A nanobody against transketolase, substitution by substitution

A methionine projects from a helix of transketolase into the face of the nanobody studied here. Beside it lie a proline-bearing loop and an exposed strand, which pairs with the nanobody's third binding loop, CDR3. All structures and binding outcomes here are computed, with no experimental measurements behind them.

Target sequence: MECIVRHSVDDKVTVIAAGVTLHEALLAADELARKDIAIRVIDLFTVKPLDVITIITSAKATGGRVVTVEDHHPEGGIGEAVCAAVAMEPDIVVEQLAVVGVPRSGRSSELLNMFGIGASQIIQAVENLLEMD

Starting binder: QVQLVESGGRLVQTGGSLRLSCAASGDTFRINSNGWFRQAPGKEREFVAAINASDGSTYYADSVAGRFTISRDNAKNTVALQMNSLKPEDTAIYYCAAVVRRGRYRYSFYWGQGTQVTVSS

Predicted structure:
């Protein structure tokens, strides 16, 4: 399974990202690791067909905590596909981070943070999910 | 849900100054950040400047750093771009942008219709 790009035995949250948001997810993973919070990062190359087994397996391995991060139009996007994939599974929570309409020149790390889908927002979403349980 | 209207674009001479303004209306309390982008004929829309609505931090494209200043008036829901030392390559349609919170961790980019800035030699 080639879409899991970062994992450990002690992962607490699964973060699913693609393209420019993958880089932000990996930055978030590094920062969270300094706080002793391990996260799993999945690089989602193709929304259709979605690898449902990998997503459900990773979600269950990380306490049912999932974050999706995307910078594309929400219709047919990562968050909706992941929510549909886990809809019948008990105890899985998906937090969706998305900004619609991000221009190409606005995709540097600093601007993604300013636009609400950067590493700092991923970190906050992860920490919020850990506090809910 | 947010409407943006730019104003202030006009013809100016090289070396001159110009102040653009952008008025926001609608669900303005949901604005997370504001920005200015520009599009020259035959080119893609490019980033110029951005400002965070909560802490006021600013970012600039390298091509305008030191010459342009973005600012925000929270009371009036306006964003301004002060442009100094203008060059012919600054000629473009300037678009105001807002990043608007649509839900928990979900945002949308909203655009104005643009205002033309022309810098003559």
């Amino acid at each position: 399974m080639e879409c899991i790009v970062r994992h450990s035995v002690d992962d607490k949250v699964t973060v699913i990202a693609a393209g420019v948001t993958l880089h932000e997810a990996l930055l978030a993973a590094d920062e969270l690791a300094r706080k002793d919070i391990a996260i799993r990062v999945i690089d989602l190359f193709t929304v259709k067909p979605l690898d449902v087994i990998t997503i459900i397996t990773s979600a269950k391995a990380t306490g049912g905590r999932v974050v999706t991060v995307e910078d594309h139009h929400p219709e047919g996007g990562i968050g909706e596909a992941v929510c549909a994939a886990v809809a019948m599974e008990p105890d899985i929570v998906v937090e969706q981070l998305a900004v619609v309409g991000v221009p190409r020149s606005g995709r540097s790390s600093e601007l993604l943070n300013m636009f609400g889908i950067g590493a700092s927002q991923i970190i906050q979403a992860v920490e919020n999910l850990l506090e809910m349980d | 849900q947010v409407q943006l209207v730019e104003s202030g674009g006009r013809l100016v001479q090289t070396g001159g100054s110009l102040r653009l303004s952008c008025a926001a209306s609608g669900d303005t309390f949901r604005i997370n950040s504001n920005g200015w982008f520009r599009q020259a004929p035959g080119k893609e829309r490019e980033f110029v400047a951005a400002i965070n609505a909560s802490d006021g931090s600013t970012y600039y494209a390298d091509s305008v750093a030191g010459r342009f200043t973005i600012s925000r008036d929270n009371a009036k829901n306006t964003v301004a771009l002060q442009m100094n030392s203008l060059k012919p390559e600054d000629t473009a349609i300037y678009y105001c942008a807002a990043v608007v919170r649509r839900g928990r961790y979900r945002y949308s980019f909203y655009w104005g219709q643009g205002t033309q800035v022309t810098v003559s030699s």

Residues are numbered sequentially along each chain, not by an antibody scheme, and the target's methionine is M114. Each trial alters the best design so far, called the current lead, and is compared with it.

Trial 1 makes the substitution A50E in the binder's CDR2, where alanine rests against target M114. Scoring A50E suggests much poorer binding to the target. No reliable complex emerges, so there are no new contacts to inspect. Probably a longer, charged side chain fits badly against the nonpolar methionine. The starting design remains the current lead.

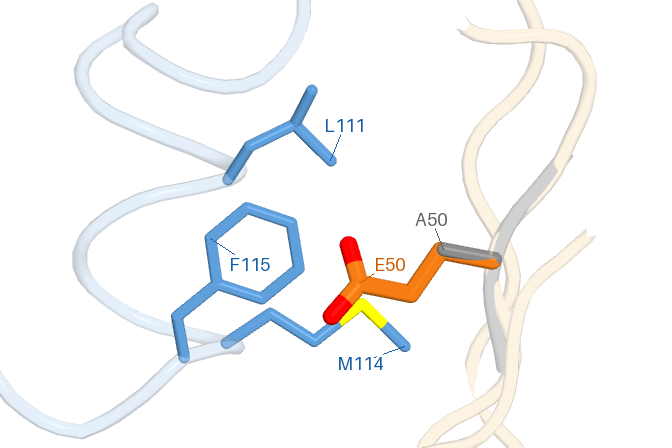
A50E is overlaid on the earlier pose near target L111, M114 and F115, with the old side chain gray, the new one orange and target residues blue. These views use one predicted model apiece and draw its polar contacts as dashes; the text counts only contacts that most of the models share.

Trial 2 is Y107L/F109V in CDR3. Binder Y107 pairs its backbone with target A98 and V100 and lies against V99 and G116. Binder F109 also bonds to the backbone of target V100, and nestles among V99, G101, V102, P103 and F115. Adding the pair should make binding far weaker. The variant cannot be placed with confidence and is dropped. Smaller side chains may leave this surface poorly covered, though neither substitution can be blamed alone.

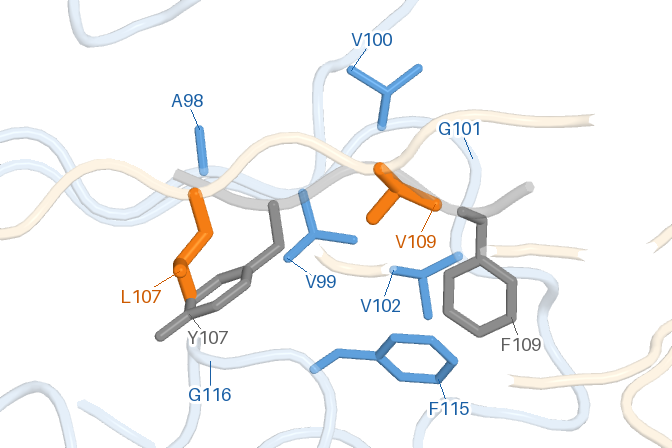
Y107L/F109V is shown with target A98 through V102, F115 and G116.

Trial 3, S108E, changes the serine between those binder rings, which only grazes target V100. Should S108E be made, recognition of the target is predicted to improve. Glutamate now packs against V100 with no salt bridge, so its reach may matter more than its charge. S108E joins the current lead.

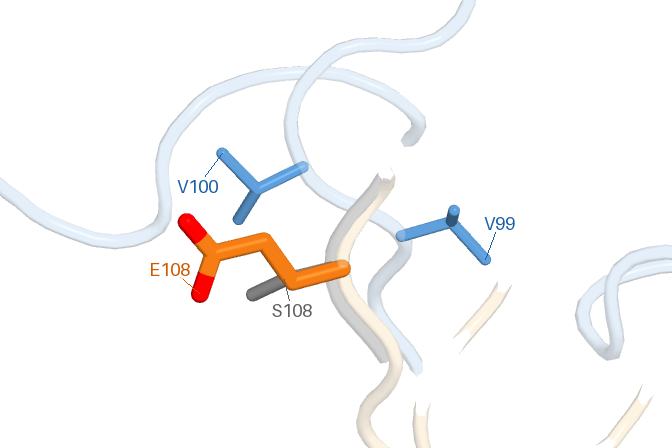
S108E is shown beside target V99 and V100.

Trial 4, Y107F, removes the hydroxyl from the binder ring lying on target V99 and G116. Scoring it suggests essentially unchanged binding. Phenylalanine keeps the same packing and backbone hydrogen bonds, implying that the hydroxyl adds little. The current lead keeps tyrosine.

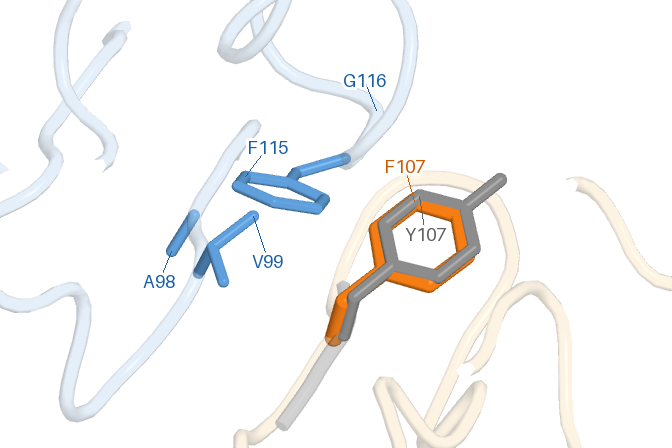
Y107F is shown with target A98, V99, F115 and G116.

Trial 5, Y107E, puts an acid in place of that same ring over target V99 and G116. Adding it is expected to make binding weaker. Backbone pairing and the V99 contact survive, but the G116 contact goes. Binder N32 also loses its hydrogen bond to the backbone of target M114, and binder Y105 leaves target A125. A flexible, charged chain seems a poor replacement for a broad ring, and it is not kept.

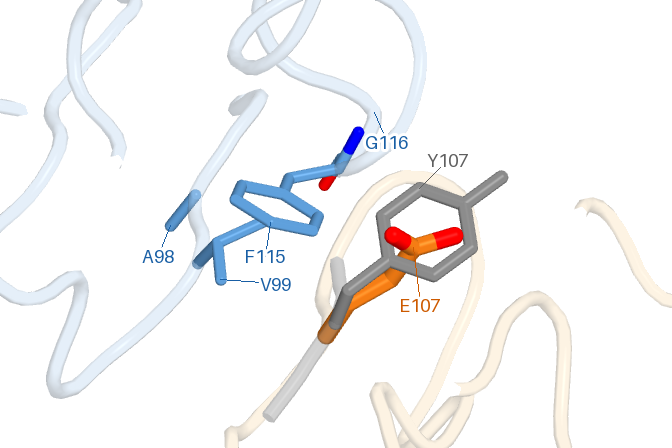
Y107E appears near target A98, V99, F115 and G116.

Trial 6 is Y105M. The binder's tyrosine touches target E95, L97, Q124 and A125, hydrogen-bonds to N128 and pairs its backbone with A98. Should Y105M be made, modelled recognition deteriorates. Methionine touches target E95, L97 and Q121 but lacks the hydrogen bonds. Loss of the backbone bond in particular may loosen this end of the paired strand. The current lead stands.

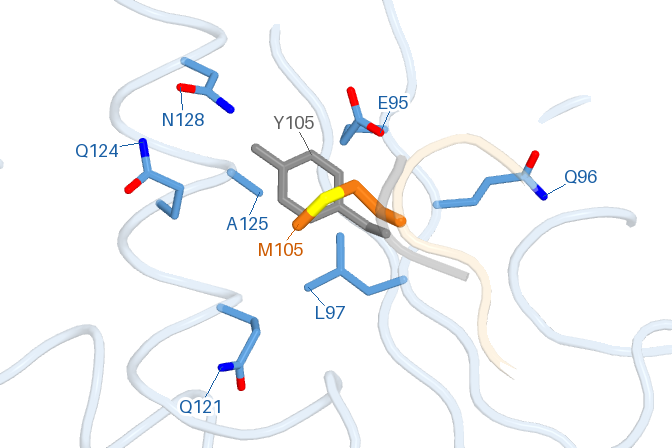
Y105M is shown with target E95, L97, Q121, Q124, A125 and N128.

Trial 7, Y107H, offers a different ring where binder tyrosine meets target V99 and G116. Scoring it suggests poorer binding. The local contacts persist and do not explain this. Elsewhere, binder N32 loses its bond to target M114, and binder R104 its salt bridge to target E95, so the smaller, more polar ring may seat the binder differently. Tyrosine stays.

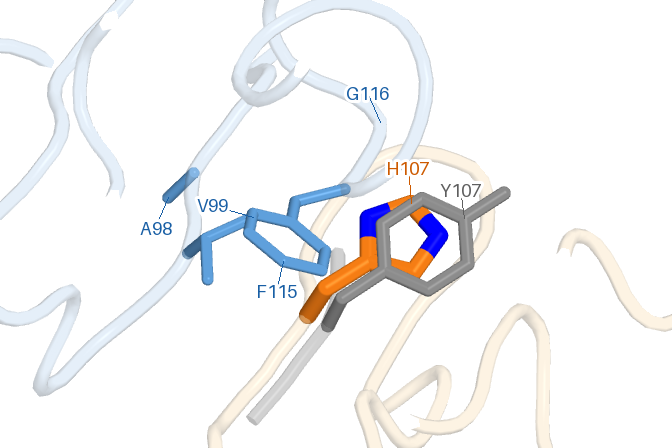
Y107H is drawn beside target A98, V99, F115 and G116.

Trial 8, Y59V, replaces a CDR2 tyrosine that in the current lead leans on target E110 and M114. Adding Y59V should make predicted binding tighter. Valine touches target E110 and L111, while binder N52 comes against M114. The smaller side chain plausibly lets CDR2 settle better along the helix. Y59V is carried forward with S108E.

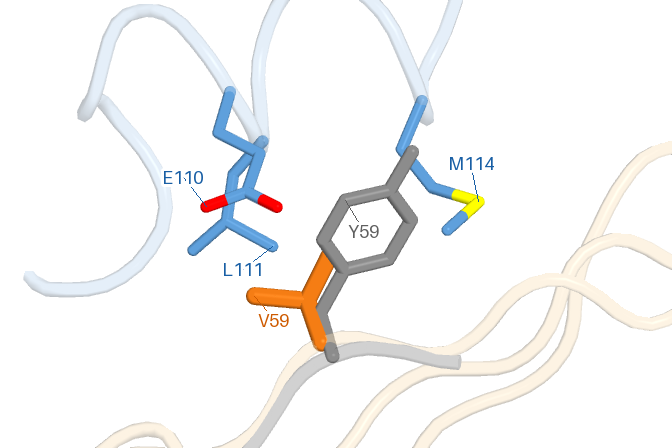
Y59V is shown against target E110, L111 and M114.

Trial 9 is Y105R/R106Q. Binder Y105 now contacts target E95, L97 and A125 and bonds to A98 and N128, while binder R106 only brushes Q96 and A98. Should both be made, recognition is expected to improve. The new arginine keeps the packing and backbone pairing, trades the hydrogen bond to target N128 for one to Q124, and forms a salt bridge with E95. Binder R104 also gains packing on target E95, while Q106 remains peripheral. The salt bridge is an attractive explanation, but the substitutions are not tested separately. Both enter the current lead.

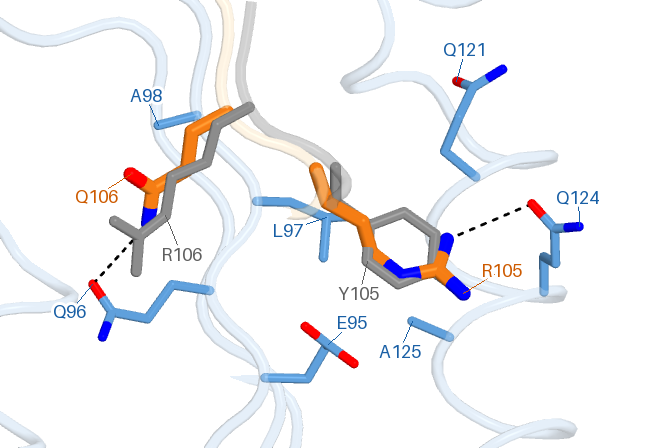
Y105R/R106Q is shown with target E95 through A98, Q121, Q124 and A125.

Trial 10 applies Y107F to this updated binder, whose tyrosine still covers target V99 and G116. Scoring it suggests about the same binding. Its contacts are preserved, again pointing to the ring as the useful part. The current lead is unchanged.

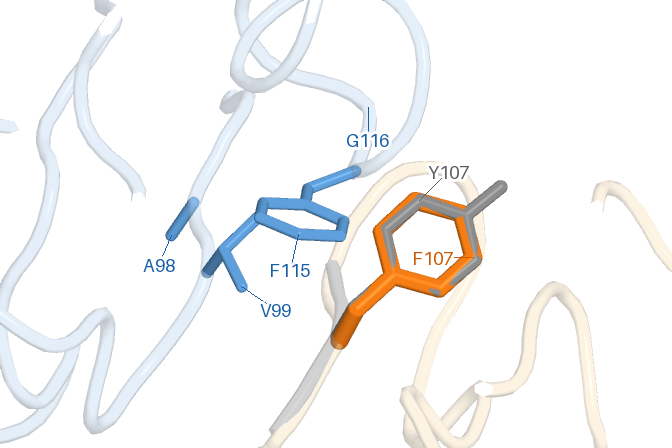
Y107F appears with target A98, V99, F115 and G116.

Trial 11, Y107M/F109S, replaces the binder ring on target V99 and G116 and the one spanning target V99, G101 through P103, and F115. Adding these is predicted to make binding far weaker. No trustworthy bound arrangement is found, and the pair is discarded. As in trial 2, lost aromatic packing is the likely cause, with each position's share unknown.

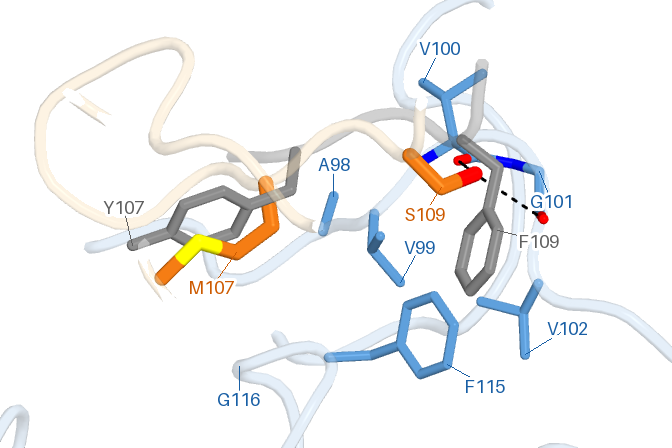
Y107M/F109S is drawn among target A98 through V102, F115 and G116.

Trial 12 is N52Y/R105L. Binder N52 touches target M114, and binder R105 lies along E95, L97 and A125, with side-chain bonds to E95 and Q124. Should this pair be made, computed recognition deteriorates sharply. Tyrosine packs against target M114 and bonds to its backbone. Leucine retains backbone pairing and touches target E95 and L97, but gives up the salt bridge, Q124 and A125. Those losses could be responsible, as could added bulk beside the helix. Neither substitution is kept.

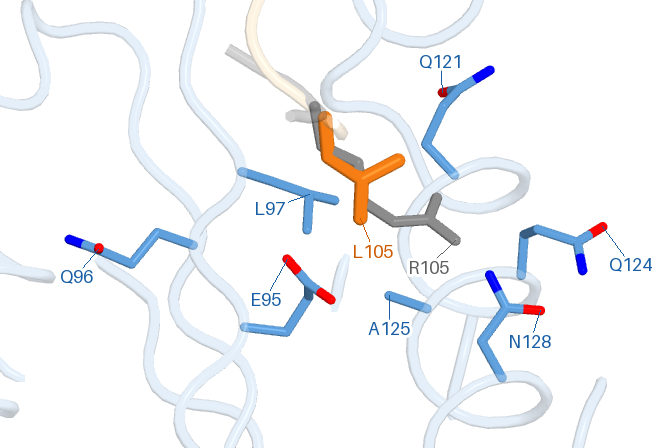
R105L is shown near target E95, L97, Q124 and A125.

Trial 13, S33D/R105G, changes a CDR1 serine resting on target M114 and removes the binder side chain that reaches E95, L97, Q124 and A125. Scoring the pair suggests roughly unchanged binding. Glycine keeps only the backbone bond to target A98, while aspartate touches M114 and F115. Binder Q106 gains a bond to the backbone of target Q96, and binder V59 meets target M114 as A50 and N52 leave it. Either the gains compensate or the arginine matters less than its contacts imply. The current lead holds.

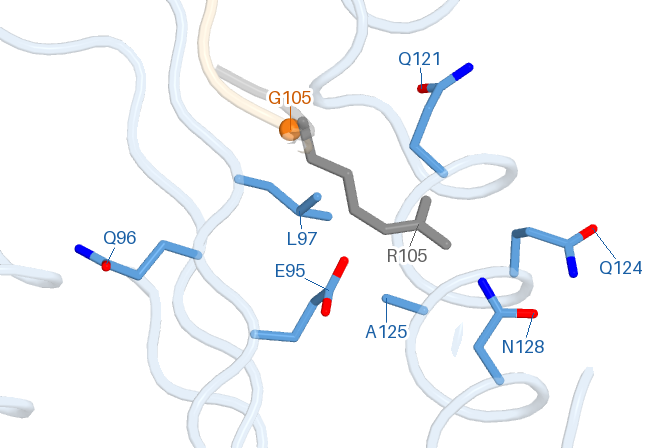
R105G is drawn with target E95, Q96, L97, Q124 and A125.

Trial 14, N52S, shortens the binder's asparagine against target M114. Adding it should leave predicted binding little different. Serine scarcely reaches the methionine, and binder A50 loses contact with it too, so these particular contacts appear dispensable. Asparagine is retained.

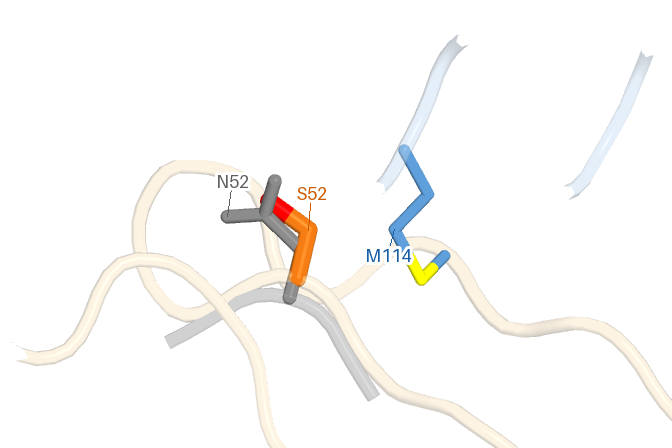
N52S is shown beside target M114.

Trial 15 is V59H/Y107Q, where binder V59 touches target E110 and L111 and binder Y107 covers V99 and G116. Should both be made, recognition is predicted to deteriorate greatly. Histidine keeps valine's partners. Glutamine keeps the strand pairing and target V99, and bonds to the backbone of F115, but loses G116. Binder S33 and N52 stop packing on target M114, although S33 gains a bond to its backbone. The result fits the other polar replacements at binder position 107, but histidine may contribute too. The pair is set aside.

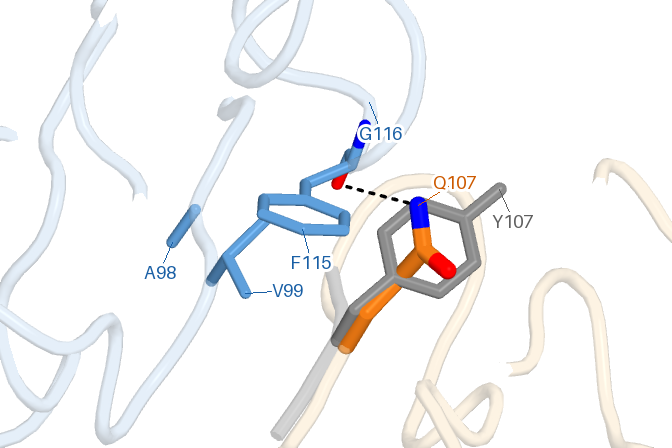
Y107Q is shown with target A98, V99, F115 and G116.

The best design overall is the one from trial 9, carrying Y59V/Y105R/R106Q/S108E. It is predicted to bind far better than the start, with a confidently modelled interface.

Final binder: QVQLVESGGRLVQTGGSLRLSCAASGDTFRINSNGWFRQAPGKEREFVAAINASDGSTVYADSVAGRFTISRDNAKNTVALQMNSLKPEDTAIYYCAAVVRRGRRQYEFYWGQGTQVTVSS

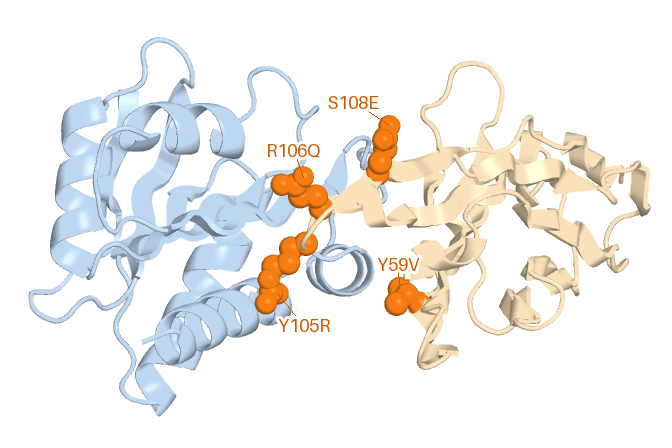
The whole final complex shows the target in pale blue and the binder in pale orange, with side chains that differ from the start as orange spheres.

The predictions favor a CDR3 that pairs its backbone with target A98 and V100 through binder positions 105, 107 and 109. Position 107 does best with tyrosine or phenylalanine over target V99 and G116. Phenylalanine at binder position 109 is worth keeping, although it is only ever replaced together with 107, and glutamate is preferred to serine at 108. Binder R105, facing target E95, is favored in company with Q106, though glycine is tolerated there alongside S33D.

Along the target helix, the predictions favor compact, nonpolar binder side chains, alanine at 50 and valine at 59. The binder's framework supplies further, untested support: F37 and W111 on target P103, F47 on target S105 and L111, and E44 paired with target R104. The binder changes to avoid are glutamate at 50, glutamate or histidine at 107, replacements at 105 that break the backbone pairing, the combinations N52Y/R105L and V59H/Y107Q, and removing the rings at 107 and 109 together.